A nanobody against a Pseudomonas DUF3757 protein, swap by swap

The surface this binder covers is a patch of beta strands and neighbouring loops, where acidic and basic side chains lie among tyrosines and aliphatic residues. It belongs to a DUF3757 domain-containing protein from the Pseudomonas fluorescens group.

Target sequence: MITANTAKAFPGVSILKFYSLTAIGLLALMSNSYAAQWTCPPVENLQKNAGDGSSYSAMAVGGNWEGEGSTAEASLVEKLKFERAAIKTGKDSETKETIYYVSCDYGGTDMNDYLRMSRRFTALPKAVGTHWQENLCSASSVEDCGFEP

Starting nanobody (VHH): QVQLVETGGGLVQAGGSLRLSCAASGRTFRLYTMAWFRQAPGTEREFVALITRDGSTTYADSVKGRFVISRDNDKNMAYLQMNSLKSEDTAIYYCGADPFFNVDLLRDPDWYNYWGQGTQVTVSS

The two are predicted to dock like this:
């Protein structure tokens, strides 16, 4: 008897079987998450940052996104749909070093409603799938604009 | 989605003038910031001028006082009036459009998702 070893309360075989099933389940969840294609954050994941500004953040596969909406209204996101992703190269304004990033655009039926999210990467992301045209992807679903960091 | 077409480039003598036009289609033009950039061979695309949806203008230092950006929302057109042209103004000129409102970021060509094909301006001495 070894490990999370409550050898006193339960037979080691039962505990090992339980931990093994838990480990298998955790690996399956990790495999599913790890295999997930990188995308722009779905609109339901966009979260207005606290305060009276118009800045946003989102958690998505592989890290955090930052962005800005066209208004400070908290209800803006409810009016938005994903429209476009772009894979881009730029320069850091201070260091002048090359930067790589993805931008994600969200718009509504009202043309005044707009939000852009962006995230930097250490290398130029590779477009995945057939909806990309020269690193620009226009689609209604973030899954159609997948990429590999 | 917006499509952009530049016209009005050509060959001009130093000290002369040209007017570039950018025709836009797609989403409502009046909601976009419109910008002009230029690129000479072997260089990066550089900011020239922008005009916001409310009509505020920003210019690169190298063109202030010589170039004038304007827009006509009824015709879905942006214009660049280029006066007192110099040989250093020789480049391909591109118009760009973006609905984003942060002017500081819009001086960076990498924020624009919509571009025209470009029009050549050549200034001879």
């Amino acid at each position: 008897m070894i490990t999370a070893n409550t050898a006193k309360a339960f037979p080691g075989v039962s505990i090992l079987k339980f931990y093994s099933l838990t480990a298998i389940g955790l690996l399956a969840l990790m495999s599913n998450s790890y295999a997930a294609q990188w995308t722009c954050p779905p609109v339901e994941n966009l979260q207005k940052n606290a305060g009276d500004g118009s800045s946003y953040s989102a958690m998505a596969v592989g890290g955090n996104w930052e962005g800005e909406g066209s208004t400070a209204e908290a209800s803006l996101v409810e009016k938005l749909k994903f429209e476009r992703a772009a894979i881009k190269t730029g320069k850091d304004s201070e260091t002048k070093e090359t930067i790589y990033y993805v931008s994600c655009d969200y718009g509504g039926t009202d043309m005044n409603d707009y939000l852009r999210m962006s995230r930097r990467f250490t290398a130029l992301p590779k477009a995945v799938g057939t909806h990309w045209q020269e690193n620009l992807c226009s689609a209604s679903s973030v899954e159609d604009c997948g990429f590999e960091p | 989605q917006v499509q952009l077409v530049e016209t009005g480039g050509g060959l001009v003598q130093a000290g002369g003038s040209l007017r570039l036009s950018c025709a836009a289609s797609g989403r409502t033009f009046r909601l976009y910031t419109m910008a002009w950039f230029r690129q000479a061979p072997g260089t990066e695309r550089e900011f020239v001028a922008l005009i916001t949806r409310d009509g505020s203008t920003t210019y690169a230092d190298s063109v202030k006082g010589r170039f004038v950006i304007s827009r006509d929302n009824d015709k879905n057109m942006a214009y660049l009036q280029m006066n007192s042209l110099k040989s250093e103004d020789t480049a391909i000129y591109y118009c760009g459009a973006d609905p984003f409102f942060n002017v500081d970021l819009l001086r960076d060509p990498d924020w624009y998702n919509y571009w025209g094909q470009g029009t050549q301006v050549t200034v001879s001495s």

Every structure and outcome here comes from a model's prediction, and none from an experiment. Each variant is built on and compared with the template, the best design so far. Residues are numbered sequentially along each chain, not by an antibody scheme, and swaps are always in the binder, whose variable loops are CDR1, CDR2 and CDR3.

Would I regret ordering valine in place of Thr33 in CDR1, with tyrosine in place of Phe101 and aspartate in place of Asn102 in CDR3?

Prediction: Probably; binding gets worse. Neither the starting design nor this variant can be placed reliably on the target, so contacts cannot explain the drop.

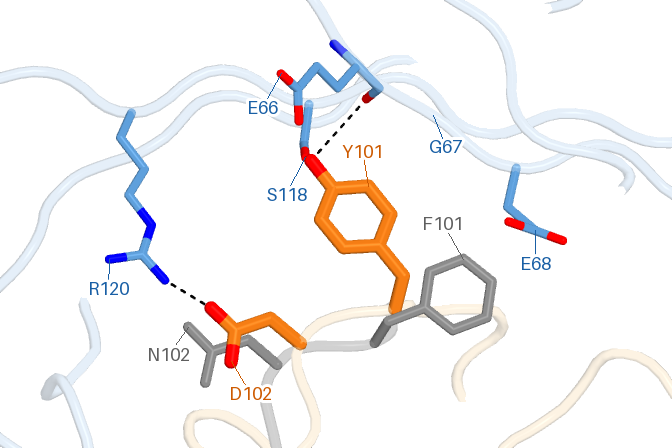
Tyrosine in place of Phe101 and aspartate in place of Asn102 near target Glu68 and Arg120, with the old binder laid onto the new pose (old side chains gray, new orange, target blue). Each close-up shows one of several predicted models, with close polar atoms joined by dashes; a bond that most other predictions lack is treated as absent in the text.

What is the best estimate for tyrosine in place of Leu31 in CDR1: does it strengthen, weaken or preserve binding?

Prediction: It weakens binding, by this estimate. With either the leucine or the larger aromatic ring, the binder's position remains uncertain.

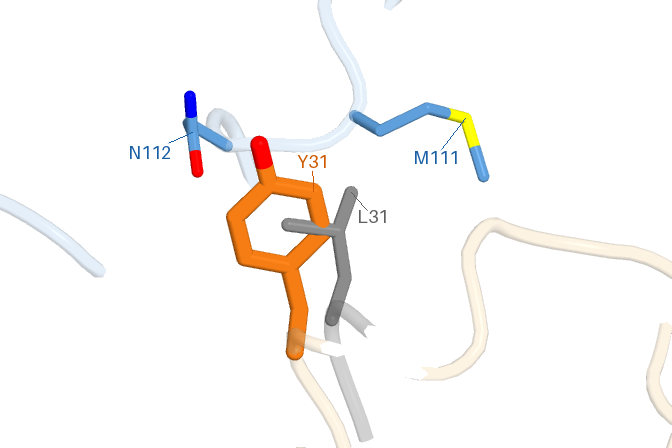
Tyrosine in place of Leu31, with target Met111 and Asn112.

Is predicted binding increased, decreased or unchanged by leucine in place of Asn102, glutamate in place of Tyr112 and glutamine in place of Tyr114?

Prediction: Decreased. CDR3 gives up two aromatic rings and trades an amide for a hydrophobic group, but there is no dependable structure to show what matters.

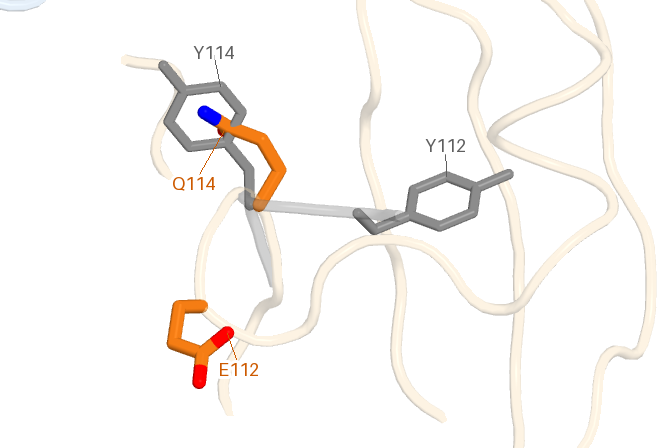
Glutamate in place of Tyr112 and glutamine in place of Tyr114, with the old binder laid onto the new pose and no target residue close enough to draw.

Would a variant with alanine in place of Thr33, serine in place of Phe100 and proline in place of Phe101 be expected to bind more weakly than the template, or more strongly?

Prediction: More weakly, most likely. CDR1 loses a hydroxyl and CDR3 loses adjacent rings, though the complex is again too uncertain to interpret.

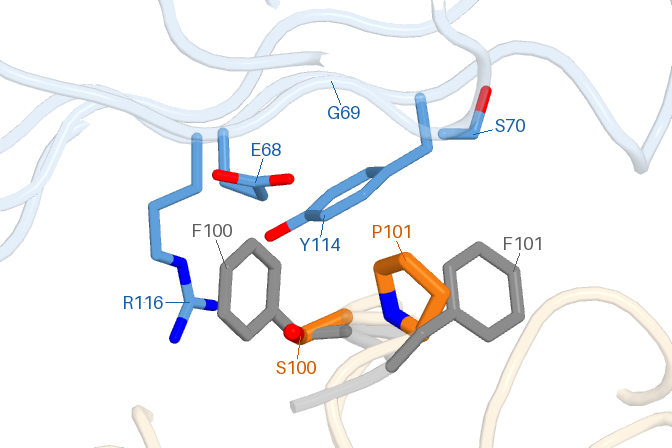
Serine in place of Phe100 and proline in place of Phe101, with target Glu68, Tyr114 and Arg116.

Is arginine in place of Leu105 in CDR3 an upgrade?

Prediction: Yes, a large upgrade. The binder now takes a well-defined position, in which Arg105 forms a salt bridge with target Glu68. Leucine has no charge to offer that carboxylate, so the long, positive side chain plausibly anchors the loop. This variant becomes the template.

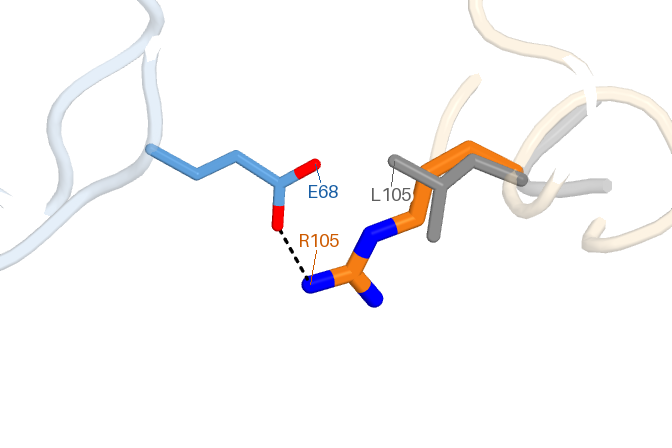
Arginine in place of Leu105 beside target Glu68, with the old binder laid onto the new pose.

Could you kindly tell me whether tyrosine in place of Asp98 in CDR3 improves the modelled affinity?

Prediction: No, affinity drops sharply. Asp98 forms a salt bridge with target Arg116, whereas the tyrosine variant has no reliable placement. A bulky, neutral ring presumably cannot stand in for the negative charge.

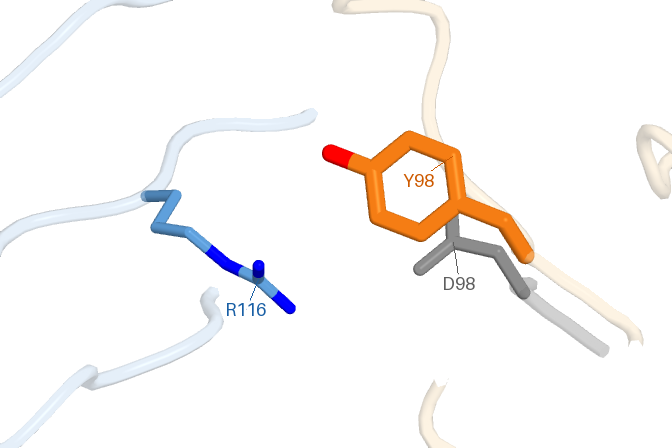
Tyrosine in place of Asp98, with target Arg116.

Is serine in place of Asn102 a swap I'd regret ordering?

Prediction: Probably; binding gets much worse. Asn102 hydrogen-bonds to target Tyr114 and rests against it, and with serine the binder's position becomes uncertain. Serine is also polar, but may be too short to do the same job.

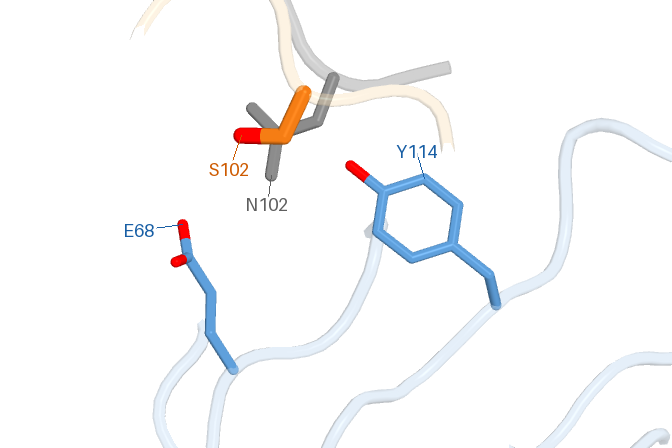
Serine in place of Asn102, with target Glu68 and Tyr114.

By your best estimate, do aspartate in place of Phe29, asparagine in place of Tyr32 and glutamate in place of Pro99 strengthen, weaken or preserve binding?

Prediction: They strengthen it greatly. In CDR1, Phe29 and Tyr32 have no consistent contact with the target, while Asp29 grazes target Met111 and Asn32 hydrogen-bonds to its backbone. In CDR3, Pro99 simply leans on target Arg84, while Glu99 forms a salt bridge with it and lies against target Tyr114, despite the nearby like charge of target Asp105.

Elsewhere, binder Arg30 gains a salt bridge with target Glu83 and a hydrogen bond to the backbone of target Gly108. Binder Leu31 leaves target Met111, and hydrogen bonds from the CDR3 backbone to target Lys88 disappear. The new charge pairs may outweigh these losses, but no single swap can take the credit. All three enter the template.

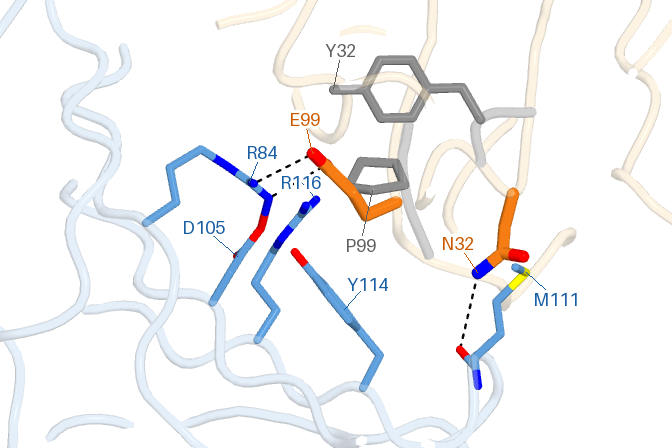
Glutamate in place of Pro99 and asparagine in place of Tyr32, with target Arg84, Asp105, Met111 and Tyr114.

How would you classify computed binding with methionine in place of the binder's Tyr114: increased, decreased or unchanged?

Prediction: Greatly decreased. This CDR3 tyrosine hydrogen-bonds to target Arg84 and sits against both Arg84 and Leu136, which methionine only brushes. The flexible chain seems a poor substitute for a flat ring with a hydroxyl. Binder Glu99 also ends up near the like charge of target Glu83 rather than Asp105, and extra packing by binder Phe100 does not compensate.

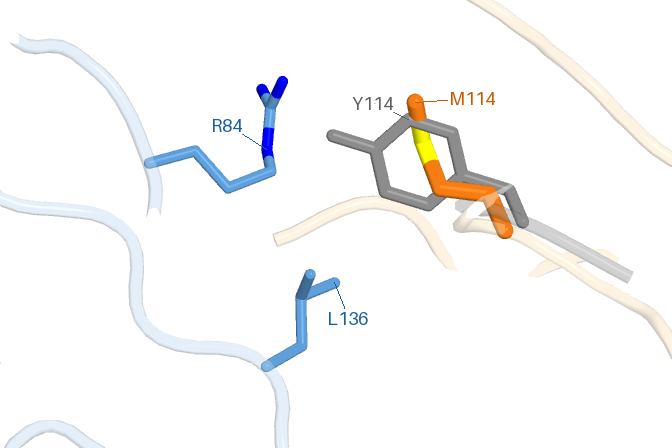
Methionine in place of binder Tyr114, with target Arg84 and Leu136.

With asparagine in place of Arg30, glutamate in place of Phe101 and asparagine in place of Arg105, should we expect weaker or stronger binding than the template's?

Prediction: Much weaker, most likely. In the template, Arg30 and Arg105 pair with target Glu83 and Glu68 respectively, and Phe101 just skims target Asn112. The variant cannot be placed with confidence. Removing positive charges and adding a negative one probably suits these acidic partners badly, though the swaps' effects cannot be separated.

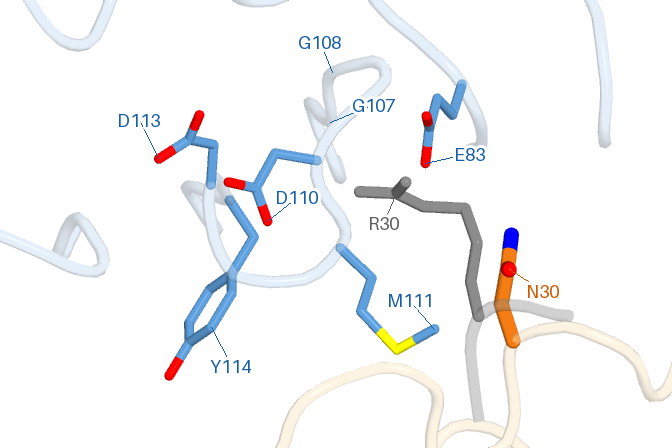
Asparagine in place of Arg30, with target Glu83, Gly107, Gly108 and Tyr114.

Do isoleucine in place of Asp29, glutamine in place of Asn113 and asparagine in place of Tyr114 amount to an upgrade?

Prediction: No, a steep downgrade. Asp29 has little contact to lose, but Asn113 in CDR3 hydrogen-bonds to target Lys88 and Asp105 and joins binder Tyr114 against target Leu136. The variant has no trustworthy pose, so disruption at this end of CDR3 is only a plausible cause.

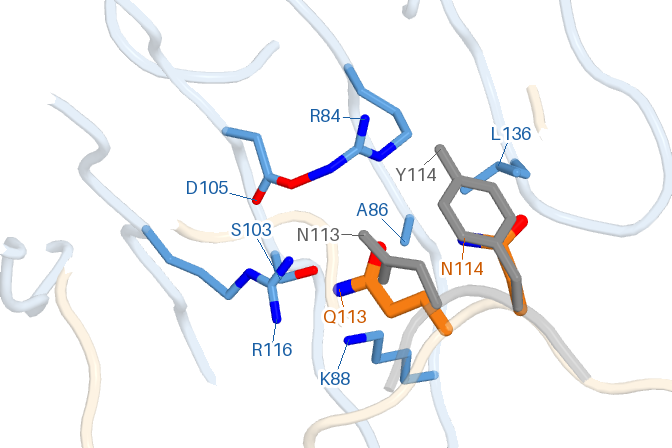
Glutamine in place of Asn113 and asparagine in place of Tyr114, laid onto the earlier design's pose, with target Arg84, Lys88, Asp105 and Leu136.

I'd be obliged to know: do tyrosine in place of Asp98 and prolines in place of Phe101 and Asn113 improve predicted affinity?

Prediction: No, affinity falls a long way. The side chains that engage target Arg116, Lys88 and Asp105 are replaced, and no clear pose remains. Tyr98 has already done badly alone on an earlier template, so any further cost of the prolines is unknown.

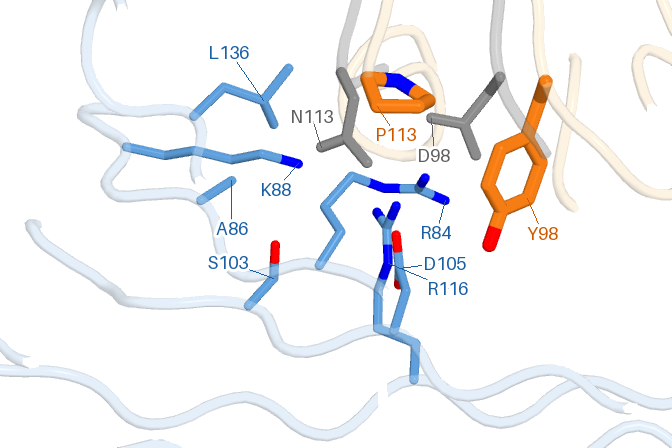
Proline in place of Asn113 and tyrosine in place of Asp98, with target Lys88, Asp105 and Arg116.

Would I be sorry to order tyrosine in place of Asn32, proline in place of Glu99 and leucine in place of Arg105?

Prediction: Probably; binding gets far worse. All three restore starting residues. Tyr32 rests on target Met111 instead of hydrogen-bonding to it, Pro99 keeps contact with target Tyr114 but cannot pair with Arg84, and Leu105 hardly reaches target Glu68. Nonpolar contact appears not to make up for the lost polar pairings.

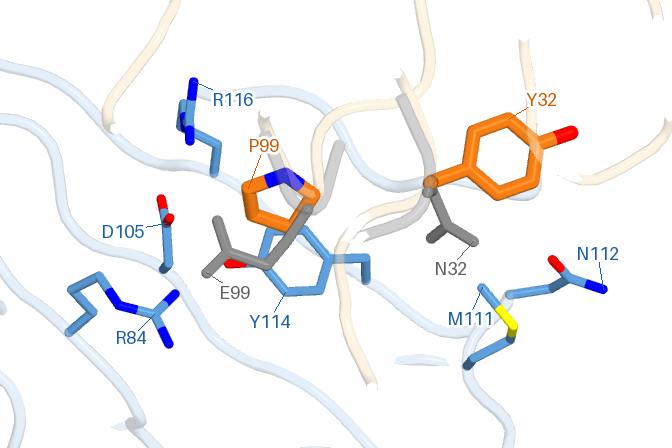
Proline in place of Glu99 and tyrosine in place of Asn32, with target Arg84, Met111 and Tyr114.

Would you estimate that proline in place of Glu99, serine in place of Phe100 and leucine in place of Arg105 strengthen, weaken or preserve binding?

Prediction: They weaken it greatly, by this estimate. The salt bridges to target Arg84 and Glu68 go again. Phe100 spreads over target Glu68, Gly69, Tyr114 and Arg116, of which serine retains only Tyr114. Lost charge and lost packing may both contribute.

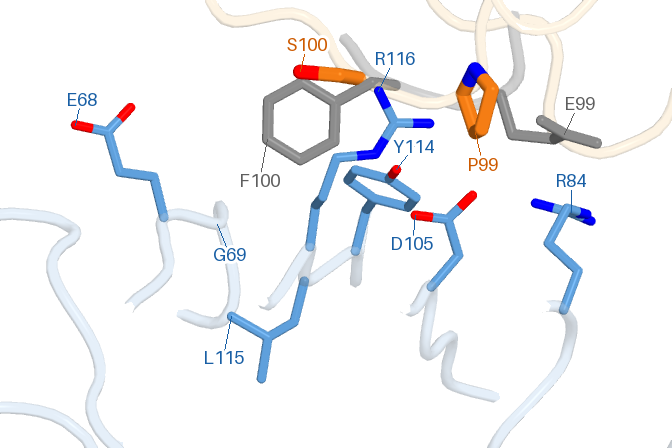
Proline in place of Glu99 and serine in place of Phe100, with target Glu68, Arg84, Tyr114 and Arg116.

Does leucine in place of Phe100 leave modelled binding increased, decreased or unchanged?

Prediction: Decreased. Of the ring's partners, leucine keeps only target Arg116, and binder Asn32 loses its hydrogen bond to target Met111. Hydrophobicity alone seems insufficient here.

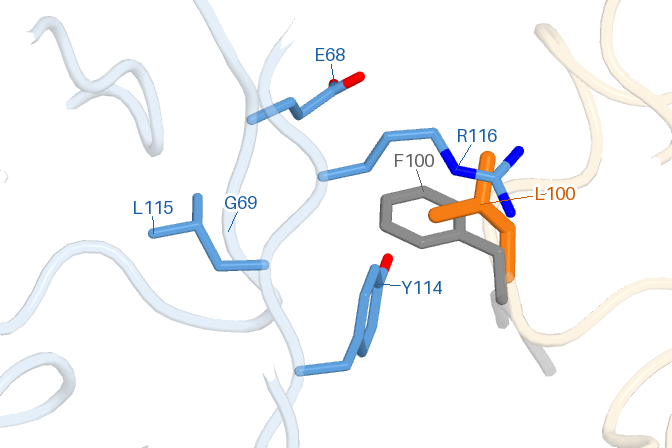
Leucine in place of Phe100, with target Glu68, Gly69, Tyr114 and Arg116.

Would isoleucine in place of Phe100 make expected binding weaker than the template's, or stronger?

Prediction: Probably neither; the two are roughly equal. Isoleucine gives up target Glu68 and Gly69 but stays against both Tyr114 and Arg116, which may be why it fares better than leucine. Elsewhere, hydrogen bonds form with target Leu136 and Lys88 while the one to Met111 goes. The template keeps Phe100.

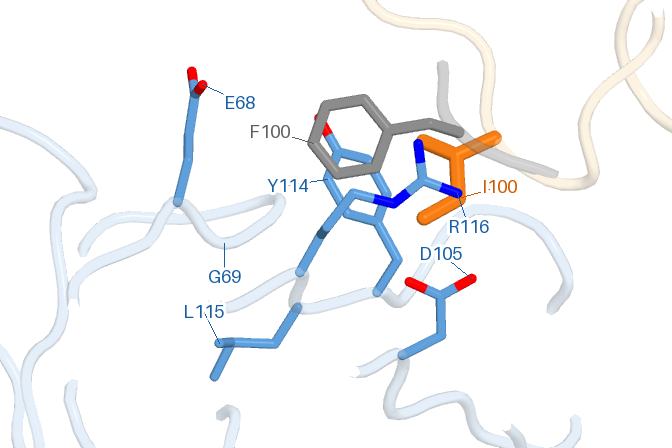
Isoleucine in place of Phe100, with target Glu68, Asp105, Tyr114 and Arg116.

Is glutamate in place of Val103 in CDR3 an upgrade?

Prediction: Yes, an upgrade. Neither side chain makes lasting contact with the target, so direct contacts do not explain it. Around the swap, binder Gln1 gains a hydrogen bond to the backbone of target Leu136, Phe100 meets target Asp105, and Asn102 hydrogen-bonds to target Tyr114. Binder Arg30 and Glu99 lose some packing, and Asn32 loses its hydrogen bond. The effect may be indirect, through how the loop sits. Glu103 joins the template.

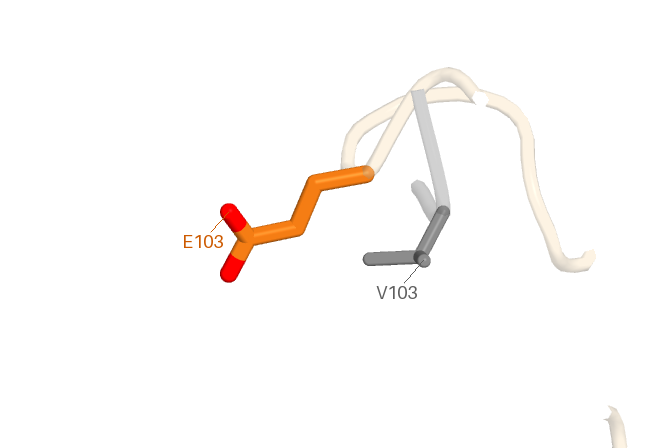
Glutamate in place of Val103, with no target residue close enough to draw.

Might I ask whether serine in place of Phe100, on its own, improves computed affinity?

Prediction: No, affinity drops steeply. The ring lies against target Asp105, Tyr114 and Arg116, while serine reaches only Tyr114. The binder's Asn102 also loses its hydrogen bond to that tyrosine, and its Trp111 no longer rests there, suggesting that bulk at position 100 supports neighbouring contacts.

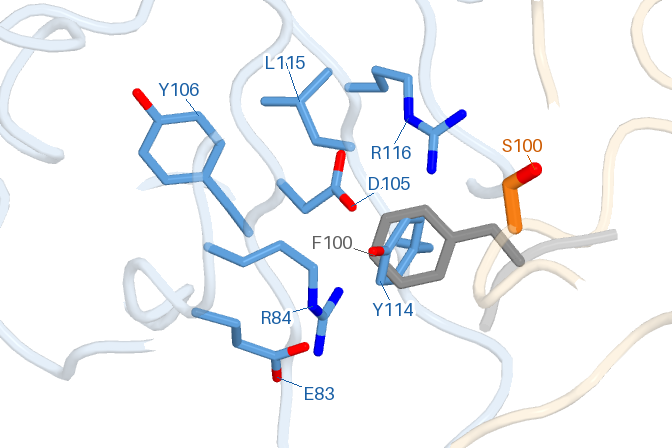
Serine in place of Phe100, with target Asp105, Tyr114 and Arg116.

The best design overall carries Asp29, Asn32, Glu99, Glu103 and Arg105. It is predicted to bind far better than the starting nanobody, and its interface is modelled with confidence.

Final sequence: QVQLVETGGGLVQAGGSLRLSCAASGRTDRLNTMAWFRQAPGTEREFVALITRDGSTTYADSVKGRFVISRDNDKNMAYLQMNSLKSEDTAIYYCGADEFFNEDRLRDPDWYNYWGQGTQVTVSS

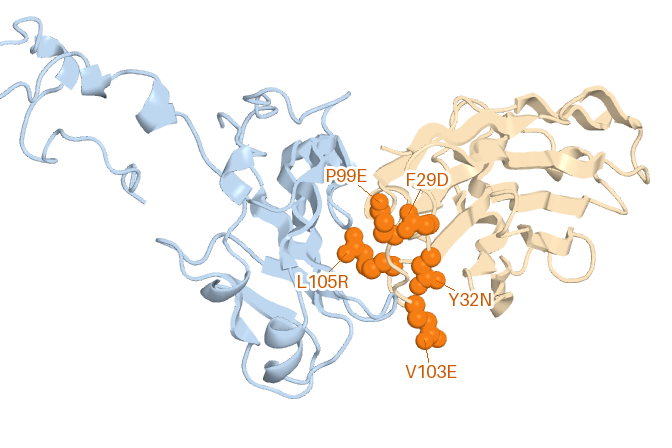
The whole final complex, with the target pale blue, the binder pale orange and the side chains that differ from the start as orange spheres.

For this target, the predictions favor an interface carried mainly by CDR3, with charges matched site by site: arginine at binder position 105 for target Glu68, and aspartate at 98 for target Arg116. Glutamate at 99 suits target Arg84, although its support, like that for binder Asp29 and Asn32, comes only from combined swaps. Glutamate at 103 is favored without a direct partner. CDR1 adds contacts along a target loop, with Arg30 hydrogen-bonding to the backbone of target Gly108 and Asn32 resting on target Met111.

The predictions also favor a hydrophobic side chain at binder position 100 that spans target Tyr114 and Arg116, as phenylalanine and isoleucine do. They support keeping asparagine at 102 for hydrogen bonds to target Glu68 and Tyr114, tyrosine at 114 against target Leu136 and, less certainly, asparagine at 113 for target Lys88 and Asp105. The changes to avoid are removing the charges at 98 or 105, putting serine or leucine at 100, shortening 102 to serine, and trading the ring at 114 for methionine.